# Designing a minibinder against a bacteriocin-protection protein

The target, a bacteriocin-protection protein from Bacteroidota: METNKGVATFYAKTRKQWRSWLEKHSAKETEIYLILHNKKSTAKSVTYPEAVEEALCFGWIDSFKNKRDDATAYQRFSPRKANSNWSPSNIERATRMTQEGLMTPAGQAAIDLAKERGRW

The starting binder, 89 residues long: MIDDAIERAMEVALRDLRERRGLSEEEAEEYYASYVSYSDLLDLAEELLESSRGDEDRLARALYRYLVKQWPGYDEQGSLRHFERFVNQ

Predicted structure:
Amino acid sequence: METNKGVATFYAKTRKQWRSWLEKHSAKETEIYLILHNKKSTAKSVTYPEAVEEALCFGWIDSFKNKRDDATAYQRFSPRKANSNWSPSNIERATRMTQEGLMTPAGQAAIDLAKERGRW
Amino acid sequence: MIDDAIERAMEVALRDLRERRGLSEEEAEEYYASYVSYSDLLDLAEELLESSRGDEDRLARALYRYLVKQWPGYDEQGSLRHFERFVNQ
Repeated sequence: METNKGVATFYAKTRKQWRSWLEKHSAKETEIYLILHNKKSTAKSVTYPEAVEEALCFGWIDSFKNKRDDATAYQRFSPRKANSNWSPSNIERATRMTQEGLMTPAGQAAIDLAKERGRW
Repeated sequence: MIDDAIERAMEVALRDLRERRGLSEEEAEEYYASYVSYSDLLDLAEELLESSRGDEDRLARALYRYLVKQWPGYDEQGSLRHFERFVNQ
């Protein structure tokens, strides 16, 4: 199993595959490095914007990005912490995901907590 | 240039957490990730690009100031001195 910094990695060819990983694992896992293909790659993956949107739906957030090779990167995702700040851009993303019917109860709980803590 | 400015600001911030807050490498990464996402820095860097006039060092400095401001006990002068040591290496 491929790891990055001792952490499991995951390759999602599509947005749906990434969402499926989140559905199965986001409540129990503490982090993952998602393998993302850039424009130089001949293979497909979920795009970075899609990956961020789906993560927010499950109360997860992106952080570190590491180079994997010339065509790919590792993008770290982990559960959003209670004290995490919500940027205007991520508020917009979460609002849009809710309007589109994609937000999950776990993602909504993260939003509610942020509002309670004054981080929204 | 934006990716380089983000990487620079992040590297200095993680070093700050280890050196001034006494965190281990793993602890510093978890602390950082609690307050900051890569997408947030990317969006901010794009907003700051014009005011930085395409100067990577100015952009990285602005991003670093944003990062440390998210942390309890923000010390602007100490944070700026810390950043300048690594910009000039």

The site on the target combines strand residues, including Ile61 to Lys65, a loop running through Arg80 to Ser87, and helical residues such as Tyr48, Asn90 and Arg93. Every structure and effect here is computed, not measured. Each step mutates the incumbent, the best design so far, and is compared with it.

1. Glu29→Asp + Ser39→Tyr + Asp40→Arg gets a predicted verdict of badly impaired binder. No reliable pose emerges. In the incumbent, Ser39 hydrogen-bonds to target Asp62, Asp40 to Ser87 and Asn90, and Glu29 pairs with Lys5. Crowding by the larger side chains is plausible, but no mutation can be singled out.

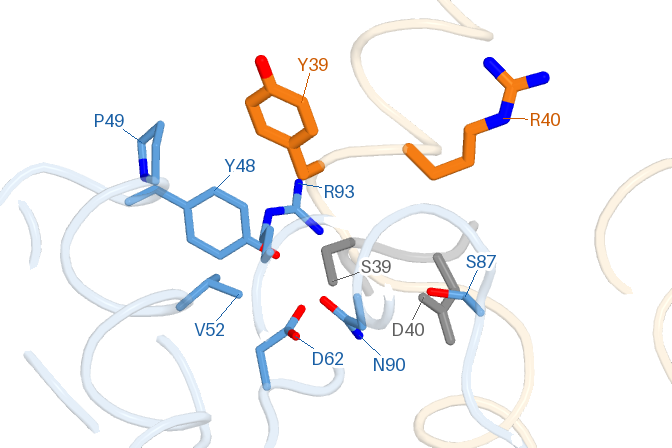
Ser39→Tyr and Asp40→Arg near target Tyr48, Asp62 and Asn90, with old side chains gray, new ones orange and target residues blue. The close-ups each come from a single predicted structure, whose polar contacts are dashed; the description keeps to bonds found in a majority of the models.

2. The Ala5→Leu substitution is predicted to be neutral for affinity. Neither residue makes steady contact with the target from this spot in the first helix.

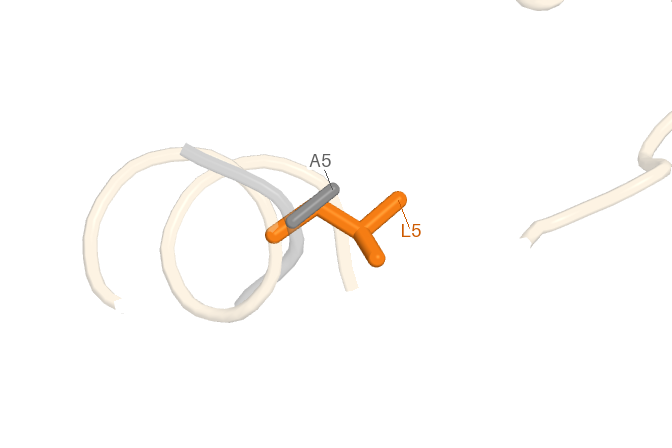
Ala5→Leu, with no target residue close enough to draw.

3. Leu14→Phe + Tyr35→Gln + Asp43→Ser weakens predicted binding. The model cannot place this variant with confidence. Leu14 had rested on target Phe64, and Asp43 had engaged Ser89 and Arg93. Serine cannot keep the salt bridge to that arginine, which may contribute.

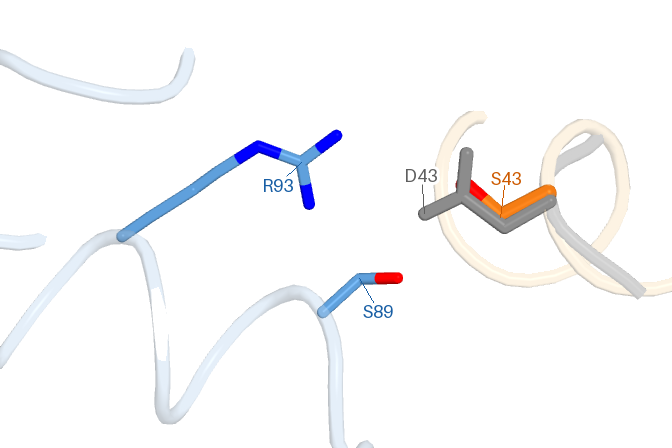
Asp43→Ser beside target Ser89 and Arg93, with the variant laid onto the incumbent's pose.

4. Within the binder, Glu30→Phe + Tyr35→His + Tyr38→Phe decreases predicted affinity. The pose is again uncertain. Glu30 loses the charge that paired with target Arg76 and Lys81, and Tyr38, which lay against Lys65, loses its hydroxyl. Tyr35 only grazed the target.

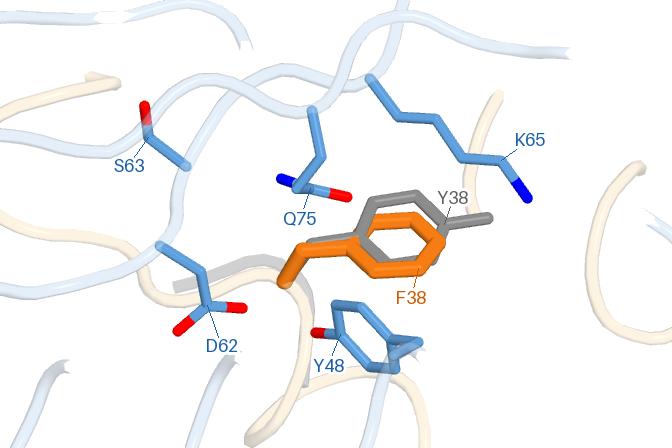
Tyr38→Phe near target Asp62, Ser63 and Lys65.

5. The Arg53→Gly variant is expected to bind about as well. This loop position has no lasting target contact before or after.

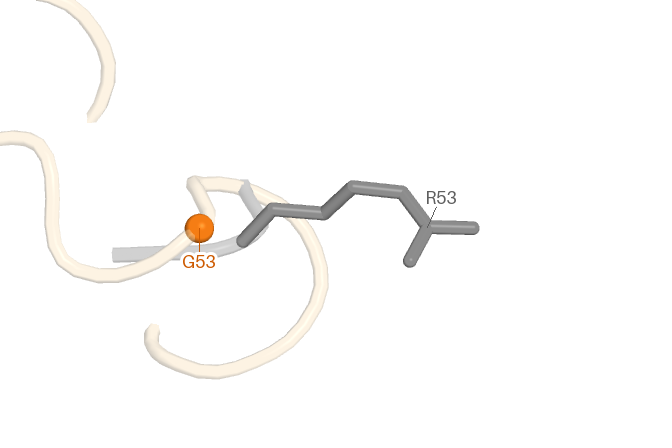
Arg53→Gly, with no target residue within drawing range.

6. For Glu30→Asp + Tyr35→Val, the computed verdict is an equivalent binder. The shorter Asp30 gives up the salt bridges and just brushes target Lys81, while Val35 settles against Asn83 and Ser84. Binder Leu42 also meets Tyr48, so gains may offset losses.

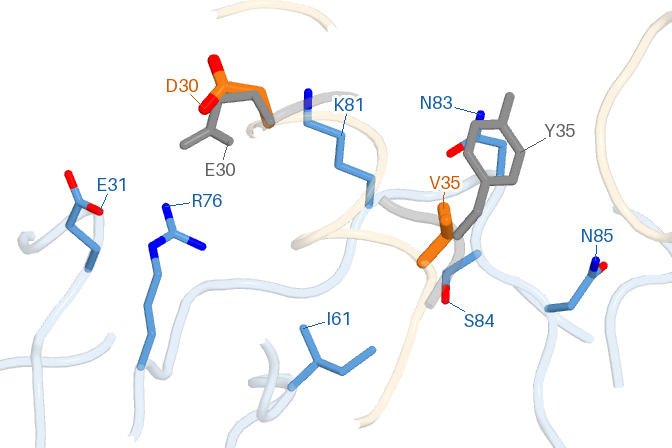
Glu30→Asp and Tyr35→Val near target Arg76, Lys81, Asn83 and Ser84.

7. The Glu29→Gln + Glu30→Ala pair is neutral for modelled affinity. Salt bridges to target Lys5, Arg76 and Lys81 vanish, while Gln29 stays on Phe64 and Leu42 again reaches Tyr48. Those bridges appear dispensable, perhaps because water competes well for surface charges.

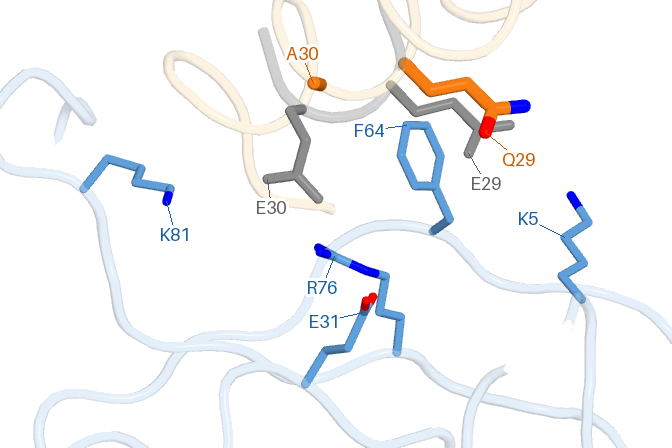
Glu29→Gln and Glu30→Ala near target Lys5, Phe64, Arg76 and Lys81.

8. His82→Asp has no appreciable effect on predicted binding. Neither side chain holds a contact with the target from the binder's last helix.

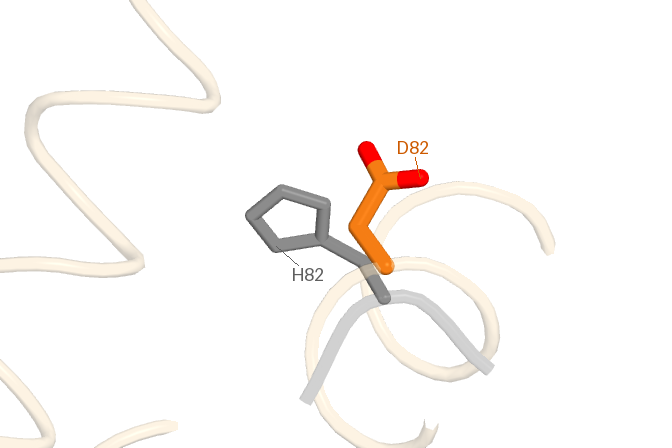
His82→Asp, with no target residue near enough to show.

9. The Glu29→Gln + Ser39→Ala change leaves the binder's predicted affinity about level. Gln29 again keeps target Phe64 and drops Lys5. Ala39 loses the side-chain hydrogen bond to Asp62, but keeps its backbone bonds to Tyr48 and Asp62 and adds packing on Val52. A good backbone fit seems to matter more here than the hydroxyl.

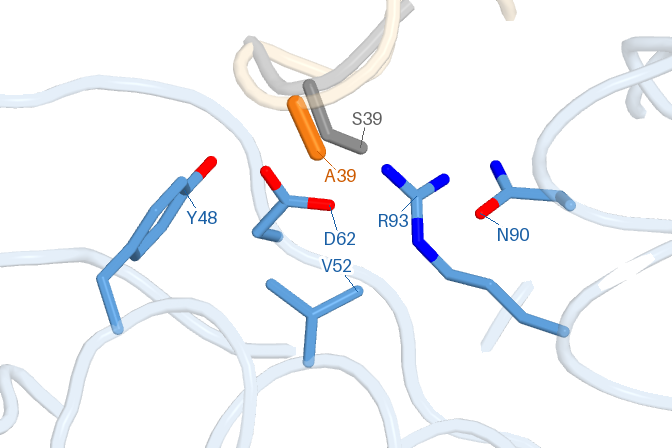
Ser39→Ala among target Tyr48, Val52 and Asp62.

10. The Glu29→Met + Ser34→Ala variant binds about as well in the model. Met29 lies on target Phe64 without the Lys5 bridge, Ala34 touches Lys81 as serine did, and Leu42 picks up Tyr48. Packing is largely preserved. The starting design remains the incumbent.

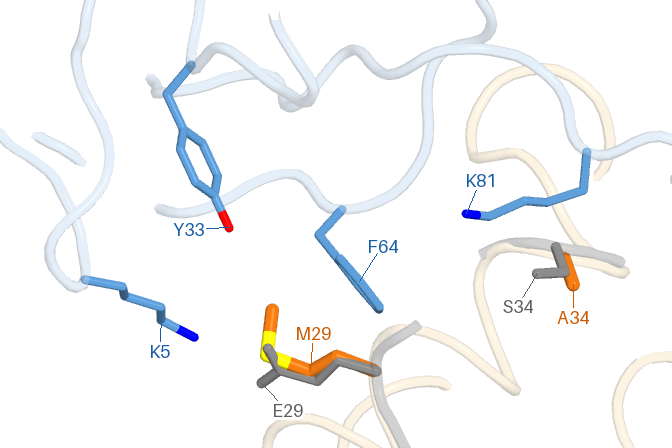
Glu29→Met and Ser34→Ala near target Lys5, Phe64 and Lys81.

11. Glu29→Arg + Ser37→Glu + Gln70→Lys comes out as an improved binder in the prediction. Ser37 had simply rested against target Ile61 and Asp62. Glu37 forms a salt bridge with Arg80 and hydrogen-bonds to Asn90 and to Ser87's side chain and backbone, a setting well suited to a carboxylate. Binder Asp40 loses its own bonds to Ser87 and Asn90.

Arg29 keeps Phe64 and reaches target Glu31 and Tyr33, though it sits near the like-charged Arg76. Lys70 loses glutamine's hydrogen bond to Asn85. Glu37 looks the likeliest contributor, but it is not tested alone. All three mutations carry forward.

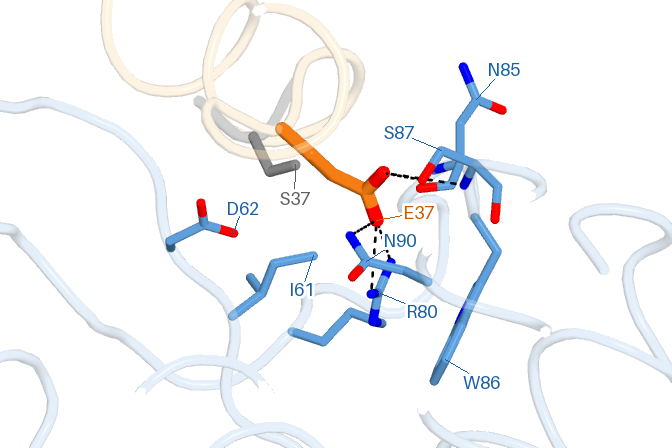
Ser37→Glu among target Arg80, Ser87 and Asn90.

12. The Ser34→Thr substitution enhances predicted affinity. Serine only skimmed the target loop in the incumbent, whereas Thr34 packs against Asn83 and bonds through its backbone to Ser84. Binder Tyr35 and Lys70 gain backbone hydrogen bonds to Asn85, and Ser39 meets Val52. The extra methyl group probably seats the helix more snugly against the loop. Thr34 is kept.

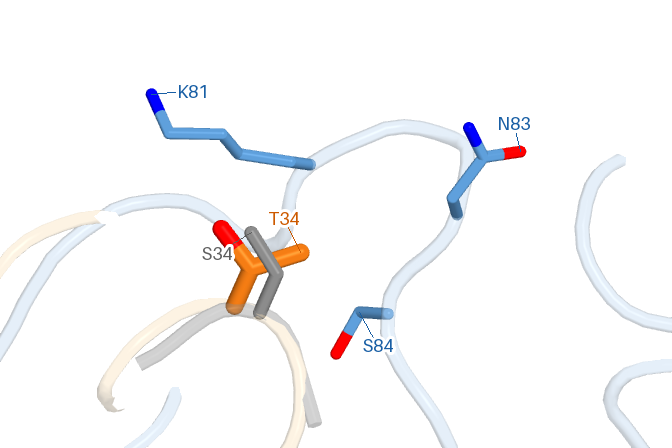
Ser34→Thr beside target Lys81, Asn83 and Ser84.

13. Leu42→Gln + His82→Phe improves predicted binding. Gln42 lies against target Tyr48 as leucine did, and Phe82 stays clear of the interface. Binder Asp43 gains packing on Ser89, while the Glu30 bridge to Arg76 and the Tyr35 bond to Asn85 go. These contacts don't explain the gain. Both mutations join the incumbent.

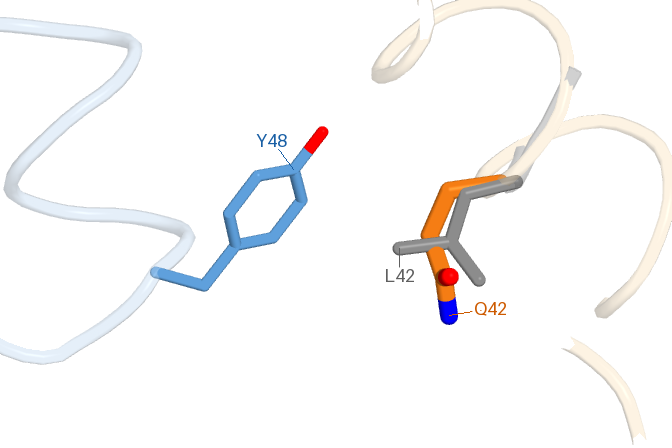
Leu42→Gln against target Tyr48.

14. Within the binder, Tyr35→Gln + Glu37→Tyr + Asp40→Phe sharply decreases expected affinity. No dependable pose is found. Tyrosine cannot reproduce Glu37's salt bridge to target Arg80, and Phe40 brings bulk where aspartate sat against Ser87. Two new rings may overfill this polar region.

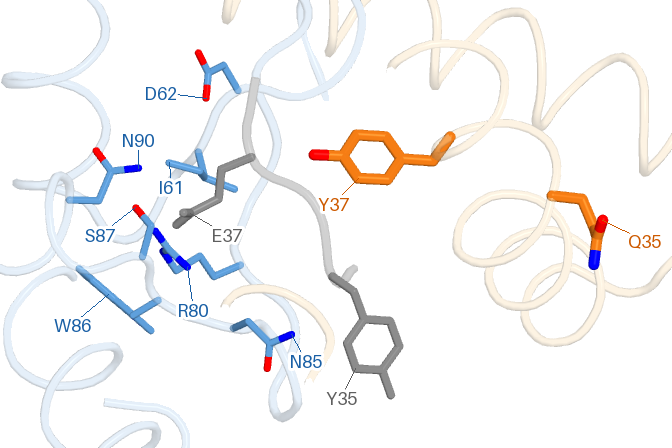
Glu37→Tyr and Tyr35→Gln near target Arg80, Asn85 and Ser87, with the variant superposed on the incumbent's pose.

15. The Tyr32→Ile + Tyr38→Gln + Asp40→Thr variant is predicted to bind far worse. Its placement is uncertain. Tyr32 had covered target Phe64, Tyr38 had spanned Asp62, Ser63 and Lys65, and Asp40 had touched Ser87. Losing both broad rings plausibly undermines packing along the strand.

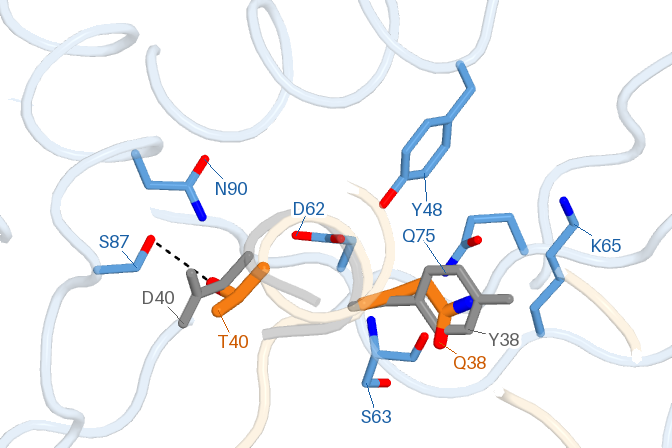
Tyr38→Gln and Asp40→Thr near target Asp62, Ser63, Lys65 and Ser87.

16. For Glu37→Ile + Tyr66→Gln, the modelled verdict is a severely impaired binder. Ile37 touches target Ile61 and Asp62 but forfeits the polar links to Arg80, Ser87 and Asn90. Binder Asp40 regains its bond to Ser87, while Lys70 loses its bond to Asn85. Position 66 has no steady target contact either way, which points to Glu37, although Tyr66 could support the binder's fold.

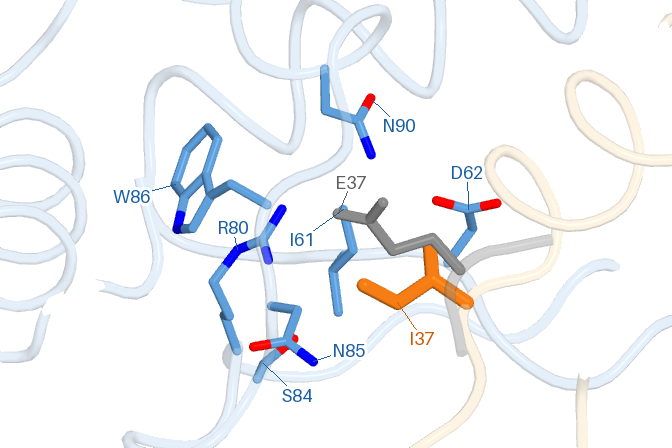
Glu37→Ile among target Ile61, Asp62, Arg80 and Asn90.

17. The Arg29→Glu + Glu37→Ser + Tyr38→Ala substitutions greatly reduce predicted affinity. The model settles on no clear pose. Position 29, on target Phe64, and position 37 revert to their starting residues. Serine likely cannot reach Arg80, and alanine strips away the ring that covered Asp62 to Lys65.

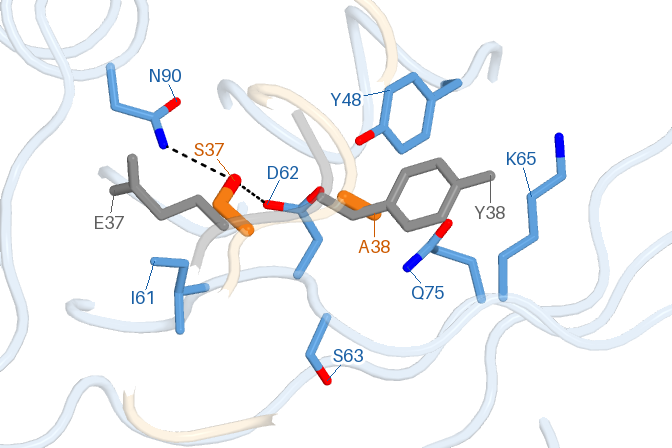
Glu37→Ser and Tyr38→Ala near target Ile61, Asp62, Ser63 and Lys65.

The best design is the one from step 13, carrying Glu29→Arg + Ser34→Thr + Ser37→Glu + Leu42→Gln + Gln70→Lys + His82→Phe. It is predicted to bind far better than the start, with a confidently modelled interface.

Its sequence: MIDDAIERAMEVALRDLRERRGLSEEEAREYYATYVEYSDLQDLAEELLESSRGDEDRLARALYRYLVKKWPGYDEQGSLRFFERFVNQ

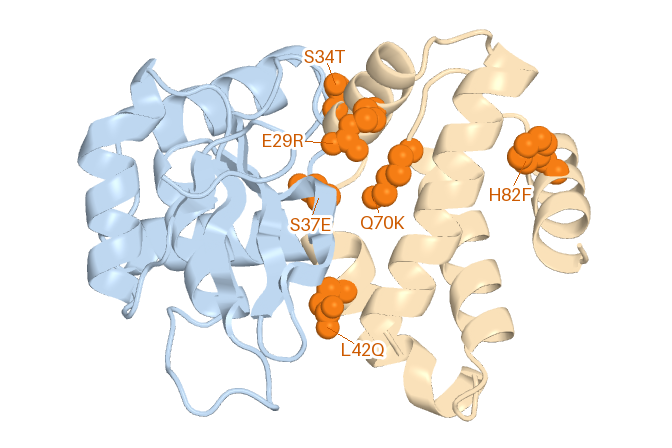
The final complex, with the target pale blue, the binder pale orange and side chains that differ from the start as orange spheres.

What does this target want? The predictions favor glutamate at binder position 37, facing target Arg80, Ser87 and Asn90, and threonine at 34 against the loop around Ser84. They favor a small residue at 39, whose backbone bonds to Tyr48 and Asp62, with serine or alanine both fitting. The best design also keeps Tyr38 along the target strand and Asp43 against Ser89 and Arg93, and gathers Met10, Arg29, Tyr32 and Ala33 around target Phe64. Its Gln42 rests on Tyr48, and Lys70's backbone bonds to Asn85.

Position 29 accepts several long side chains, and the starting salt bridges from 29 and 30 seem optional. The predictions argue against replacing Glu37, Tyr38 or Asp40, or adding bulk at 39, though each of these warnings comes from mutations made in combination.